# Designing a helical minibinder against a DUF7684 family protein

A phenylalanine on a target helix, ringed by valines and acidic side chains, marked the binding site on this DUF7684 family protein from Mucilaginibacter. All structures and outcomes described here, whether gains, losses or ties, were computational predictions, not measurements.

Target sequence: MEELGVINNRKLSYQKYATDINWEQAPPNSNWVAVVVVNDSNRSVLRELSNKLINSNACYVCCAGLQSELLHDMIDDEIVFREVDIENSHLPPFDIITTWDTNIDDALWYAVFTAKHDTEIIDVVVCSDTTNLDIEERVRILKEPIK

Starting minibinder, 94 residues: SPPITKADVKAAFRRFLRVVFKEAAEGVDLEKFEKEFENLKKIVLEYTNPEDKEEAEELLEEFKDVALRVAKGESDREELKYHFTRLMKVAGRR

Predicted starting complex, target first:
């Protein structure tokens, strides 16, 4: 996981998605927001993302990119199942808030500056299914004083 | 009576899914399965916009078929989740 600095008292980190991401064993130490960029993932990858985000107790998930609404819906639906399933019932001790936006920069801005949760947000983790996200440039733009 | 909300629909699905998972663990009670599905169907169709009700009803029947197979131990929860998401997409159109 690549550290990107601190903005708005939130520590930003970046990780390209891989199926071996192990947030469940080493989650962020605090309440965290995920910005999950999905543009060209098959459904099994989206399902795996949904499960890992819930299992790792993300308190806020900002879905971004071309498949953002689909991922948002899959997370919401998974939560419904977990509320009643005996075999796979893990849910965090708070409501998971989900949003979606096709614009990646808007989703990132929202996660850093706008997203609020009953618990204090300290970490923002950016995850992407693409290698060409140019995350360093997008973070540099966030640091500019004029919006 | 007050309009059906998305929260009401999710609650109806939770009630029905509890029945499905109990029957998968303990054995099928088809009479209870059919009754609880009809309760779910009524709520979902009431929530669904009129122009989408026919499509939603077809997806409800597909969902029912998969749910019954899950209750009998003949299918898995991933297939049920797939059909649930398809149904909710149509029922939730605004």
């Amino acid at each position: 996981m690549e550290e990107l600095g601190v903005i708005n008292n939130r520590k930003l980190s970046y990780q390209k998605y891989a199926t071996d991401i192990n947030w469940e064993q080493a989650p962020p130490n605090s309440n965290w927001v995920a910005v999950v960029v999905v543009n060209d993932s098959n459904r099994s990858v989206l399902r795996e993302l949904s499960n890992k985000l819930i299992n790792s107790n993300a308190c806020y998930v900002c879905c971004a990119g071309l498949q953002s609404e689909l991922l948002h819906d899959m997370i919401d639906d998974e939560i419904v199942f977990r509320e009643v399933d005996i075999e796979n019932s893990h849910l965090p001790p708070f409501d998971i808030i989900t949003t979606w936006d096709t614009n990646i920069d808007d989703a990132l801005w929202y996660a850093v500056f706008t997203a609020k949760h009953d618990t204090e947000i300290i970490d923002v983790v950016v995850c992407s299914d693409t290698t060409n996200l140019d995350i360093e440039e997008r973070v540099r733009i966030l640091k500019e004083p004029i919006k | 009576s007050p309009p059906i909300t998305k929260a009401d629909v999710k609650a109806a699905f939770r009630r029905f899914l509890r029945v499905v998972f109990k029957e998968a663990a303990e054995g099928v009670d088809l009479e209870k399965f059919e009754k609880e599905f009809e309760n779910l169907k009524k709520i979902v169709l009431e929530y669904t916009n009129p122009e989408d009700k026919e499509e939603a009803e077809e997806l409800l029947e597909e969902f029912k078929d998969v749910a019954l197979r899950v209750a009998k131990g003949e299918s898995d929860r991933e297939e049920l989740k797939y059909h649930f998401t398809r149904l909710m997409k149509v029922a939730g159109r605004r």

The binder met the target through helices 1 and 4. Mutated positions always belong to the binder, and each design was compared with its parent sequence, the best one up to that point.

## 1. Position 80

Carrying L to V at position 80, the modelled complex appeared far less stable than the parent's. L80, in helix 4, had packed against target F81, and the variant could not be placed reliably. Valine is shorter and less suited to helices, either of which may have mattered.

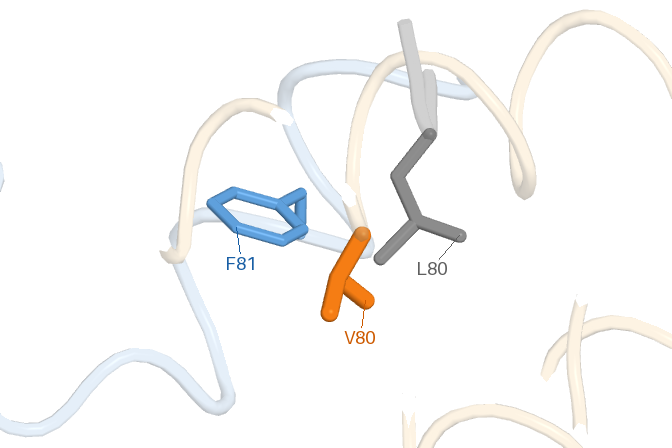
L to V at position 80 beside target F81, with the old side chain gray, the new one orange and target residues blue. Here and below, any dashes link polar atoms that lie close in one sampled model; the text follows the consensus of the predictions, so the two can differ.

## 2. Positions 14, 77 and 89

For R to W at position 14, R to T at 77 and K to N at 89, binding was expected to be much weaker. Binder R14 had formed a salt bridge with target E83, R77 with target D85 and E87, and K89 with target E69 and D73. No dependable binding mode emerged, plausibly because so much positive charge was withdrawn from an acidic surface.

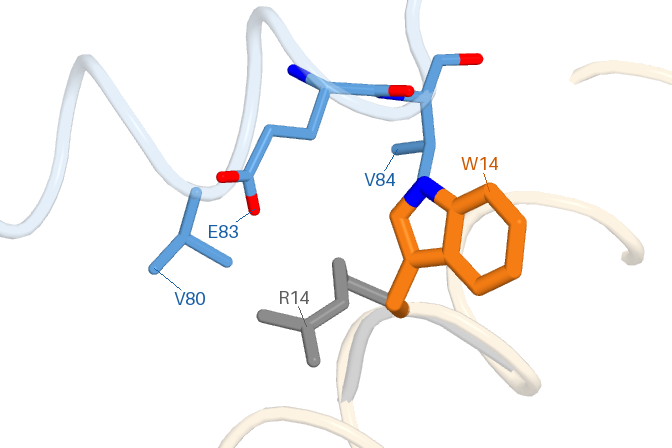
R to W at position 14, overlaid on the parent pose, with target V80, E83 and V84.

## 3. Position 30

With L to E at position 30, predicted affinity was essentially maintained. Neither side chain at this helix 2 position made steady contact with the target. Binder K81 and Y82 lost their packing on target R47 and R43, respectively, at no apparent cost. The mutation was not carried forward.

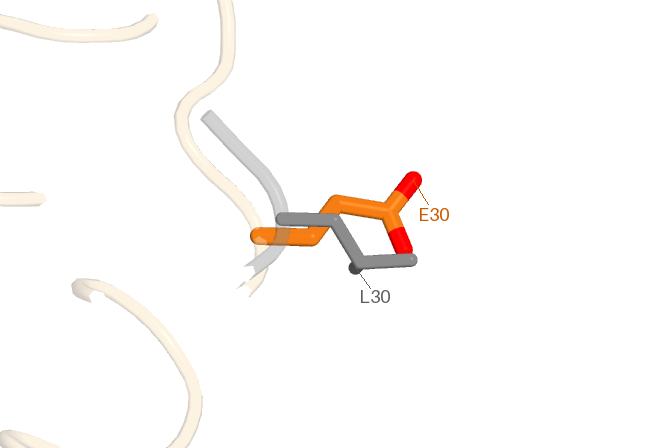
L to E at position 30, with no target residue near enough to draw.

## 4. Position 81

By the calculation, K to T at position 81 was a large loss for binding. Binder K81, in helix 4, had lain against target R47 and F81 while pairing with target E78. Threonine offers neither the reach nor the charge for that dual role, which may explain why the variant's placement was uncertain.

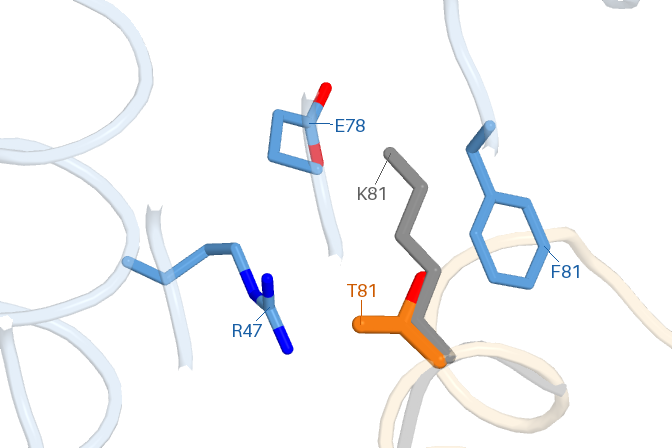
K to T at position 81, overlaid on the parent pose, with target R47, E78 and F81.

## 5. Positions 78, 82 and 84

Combining E to Q at position 78, Y to H at 82 and F to L at 84 gave a steep loss in computed affinity. Binder E78 had paired with target R47, Y82 had rested on target R43, and F84 had covered target D77, V80 and F81. The variant had no trustworthy pose. The missing charge or the smaller side chains could have been responsible.

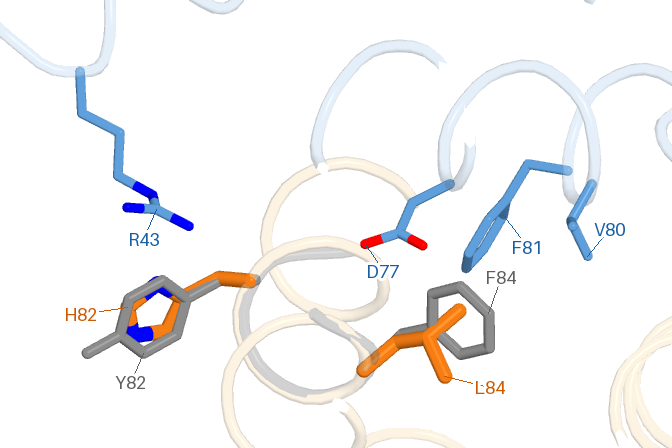
F to L at position 84 and Y to H at 82, overlaid on the parent pose, with target R43, D77, V80 and F81.

## 6. Positions 17, 21, 81 and 82

With L to E at position 17, F to Y at 21, K to R at 81 and Y to V at 82, the predicted complex looked much less stable. Binder L17, F21 and K81 had all touched target F81, and Y82 had touched target R43. No convincing pose was found. Burying glutamate against an aromatic ring is a likely penalty, although that mutation was not tested alone.

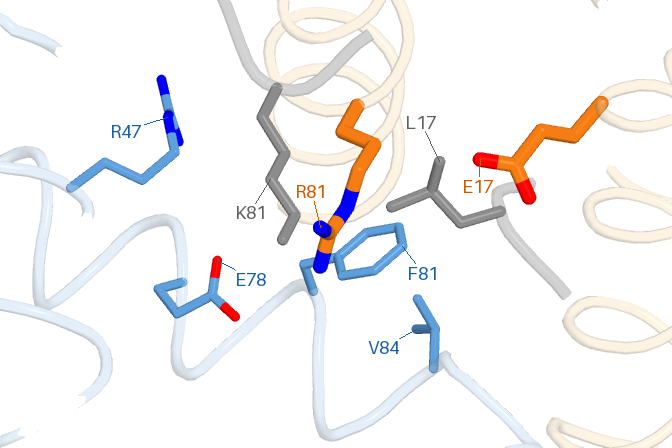
K to R at position 81 and L to E at 17, with target R47, E78, F81 and V84.

## 7. Position 85

For T to M at position 85, binding was expected to be stronger. Threonine, in helix 4, had hydrogen-bonded to target D77, whereas methionine packed along target D77 and E78. Even acidic residues offer nonpolar carbons, which a long, flexible side chain can cover. Binder K6 also gained a salt bridge to target D73, while binder E78 lost its bridge to target R47. This design became the parent sequence.

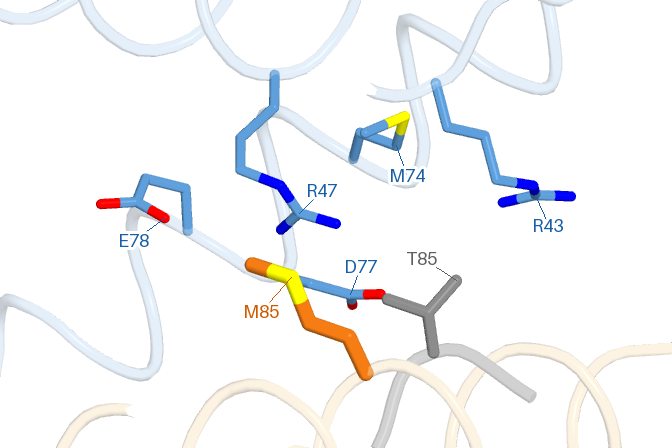
T to M at position 85, with target R43, R47, M74, D77 and E78.

## 8. Positions 14, 18, 81 and 84

After R to L at position 14, R to M at 18, K to V at 81 and F to A at 84, predicted affinity fell sharply. Binder R14 and K81 had paired with target E83 and E78, R18 had packed on target V84, and F84 had covered target D77, V80 and F81. Losing charge and aromatic surface together probably explains why no reliable pose remained.

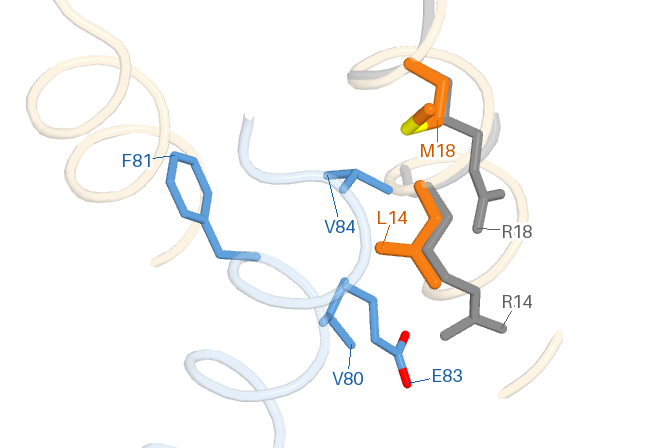
R to L at position 14 and R to M at 18, overlaid on the parent pose, with target V80, F81, E83 and V84.

## 9. Positions 6, 49, 88 and 89

Together, K to T at position 6, N to L at 49, M to G at 88 and K to Y at 89 were a computed gain for binding. Binder K89 had sat near the similarly charged target R43, and tyrosine instead packed on target L70. That exchange may have outweighed the lost salt bridge from binder K6 to target D73 and the reduced contact of position 88 with target D77. Loop position 49 made no steady contact either way. All four mutations entered the parent sequence.

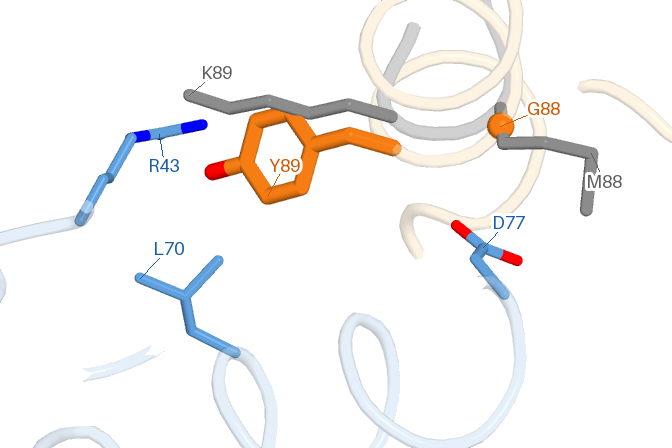
K to Y at position 89 and M to G at 88, with target R43, L70 and D77.

## 10. Position 77

R to K at position 77, modelled against the target, gave a large loss in affinity. Lysine kept the salt bridges to target D85 and E87 and the packing on target F81 and D85, but no longer packed on target I86 or E87. New contacts elsewhere did not compensate. Charge alone thus seemed insufficient, and arginine's broad, flat guanidinium group may fit this loop better.

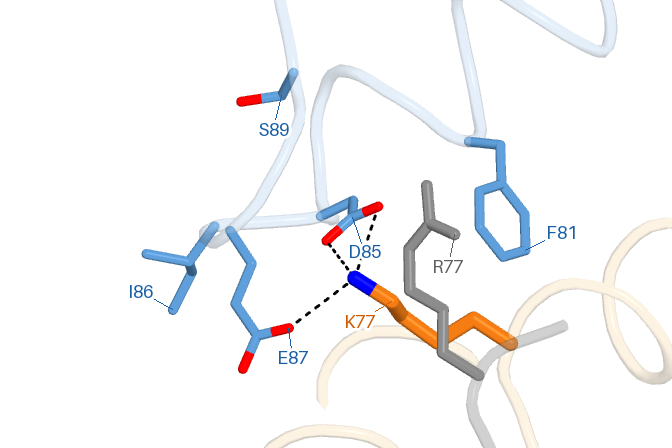
R to K at position 77, with target F81, D85, I86, E87 and S89.

## 11. Positions 25, 82 and 92

Carrying A to K at position 25, Y to D at 82 and G to H at 92, the modelled complex appeared more stable. None of these positions had steady target contacts in the parent. Binder D82 now formed a salt bridge with target R47, and H92 packed on target D73 and hydrogen-bonded to target D77, while K25 remained uninvolved. The added polar pairings plausibly helped, though their shares were not separated. This design became the parent sequence.

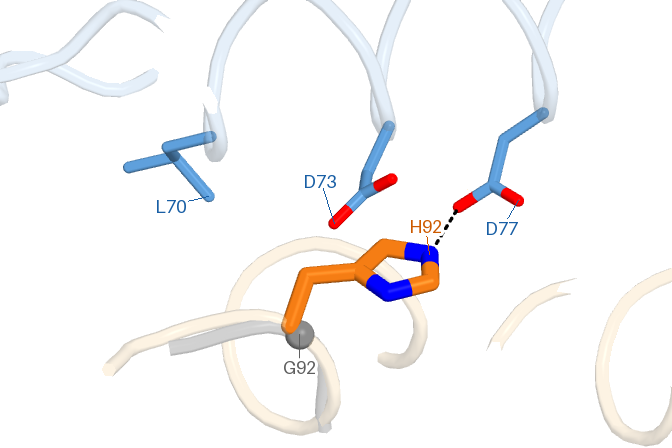
G to H at position 92, with the parent overlaid on the new pose, beside target L70, D73 and D77.

## 12. Positions 77, 89 and 92

For R to K at position 77, Y to M at 89 and H to Y at 92, far weaker binding was expected. Binder K77 lost arginine's contacts with target I86, E87 and S89. Binder Y89 had hydrogen-bonded to the target S41 backbone and packed on target R43, L70 and M74, whereas methionine kept only R43. Binder Y92 merely grazed target D73 and D77. Since lysine at 77 had been costly alone, the other mutations could not be judged individually.

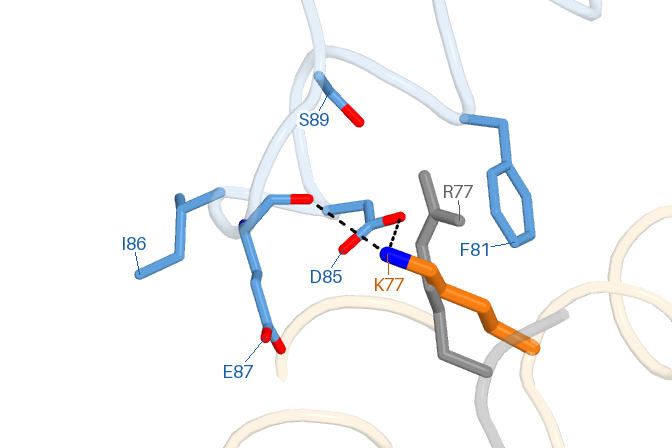
R to K at position 77, with target F81, D85, I86, E87 and S89.

## 13. Positions 13, 21, 77 and 94

With F to L at position 13, F to L at 21, R to K at 77 and R to Y at 94, computed affinity decreased greatly. Binder L21 retained target V84 but lost target F81 and I86, and K77 only brushed target E87. Positions 13 and 94 gave up marginal contacts with target V80 and E69. Thinner packing around target F81 and the following loop was the likeliest cause.

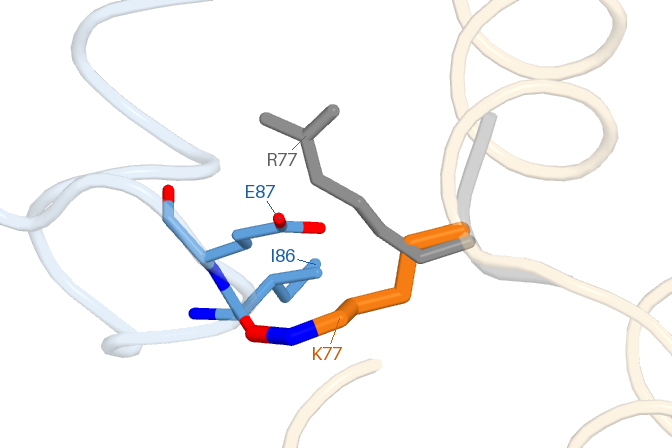
R to K at position 77, with the parent overlaid on the new pose, beside target I86 and E87.

## 14. Positions 18, 84 and 89

In the prediction, R to A at position 18, F to Y at 84 and Y to K at 89 amounted to a major loss for binding. Binder A18 still touched target V84, and Y84 kept its packing while adding a hydrogen bond to the target D77 backbone. Binder K89, however, lost target S41, L70 and M74 and put positive charge beside target R43, making it the leading suspect.

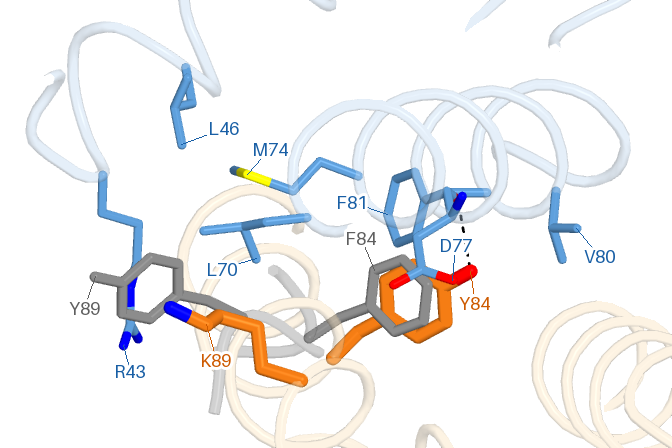
Y to K at position 89 and F to Y at 84, with target R43, L46, L70, M74, D77, V80 and F81.

## 15. Positions 10, 18, 84 and 89

Combining K to Y at position 10, R to F at 18, F to M at 84 and Y to D at 89 gave a large loss in predicted affinity. Binder Y10 added a hydrogen bond to target D77, and D89 paired with target R43 in place of tyrosine's contacts. Meanwhile, binder F18 scarcely reached target V84, M84 lost target F81, and R77 separated from target E87. The new polar contacts apparently could not offset these losses.

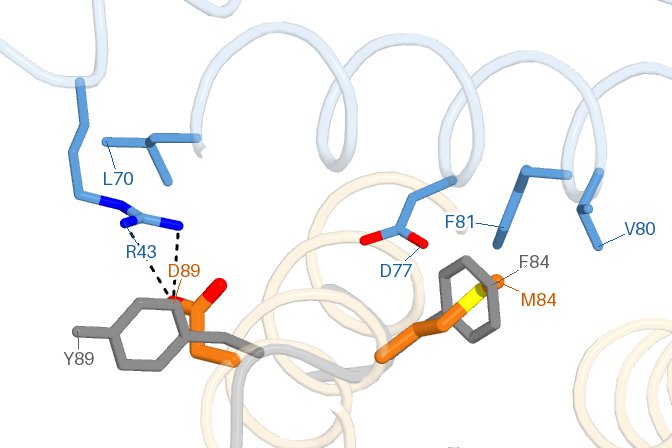
Y to D at position 89 and F to M at 84, with the parent overlaid on the new pose, beside target R43, L70, D77, V80 and F81.

## The resulting binder

Design 11, which included the mutations from designs 7 and 9, was the best overall. Its interface was modelled with confidence, and its predicted binding was far stronger than that of the starting minibinder.

Final sequence: SPPITTADVKAAFRRFLRVVFKEAKEGVDLEKFEKEFENLKKIVLEYTLPEDKEEAEELLEEFKDVALRVAKGESDREELKDHFMRLGYVAHRR

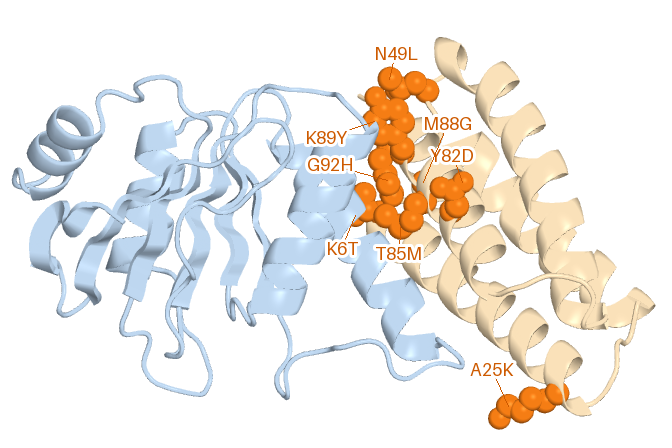
The final complex, with the target pale blue, the binder pale orange and side chains differing from the start as orange spheres.

The predictions favored enclosing target F81 with binder L17, F21, L80 and F84, while binder K10, R14 and R18 covered the neighbouring target valines. Long basic side chains suited the acidic rim: binder R14 for target E83, K81 for target E78, and specifically arginine at 77 for the target loop from D85 to S89.

Further along helix 4, methionine at binder position 85 was favored over threonine against target D77 and E78. With support only from combined mutations, the models also preferred aspartate at 82 facing target R47, tyrosine at 89 across target R43, L70 and M74, and histidine at 92 beside target D73 and D77.

The clearest changes to avoid, each predicted to be costly alone, were valine at binder position 80, threonine at 81 and lysine at 77. Grouped mutations also argued against burying charge beside target F81 or replacing binder F21, F84 or Y89.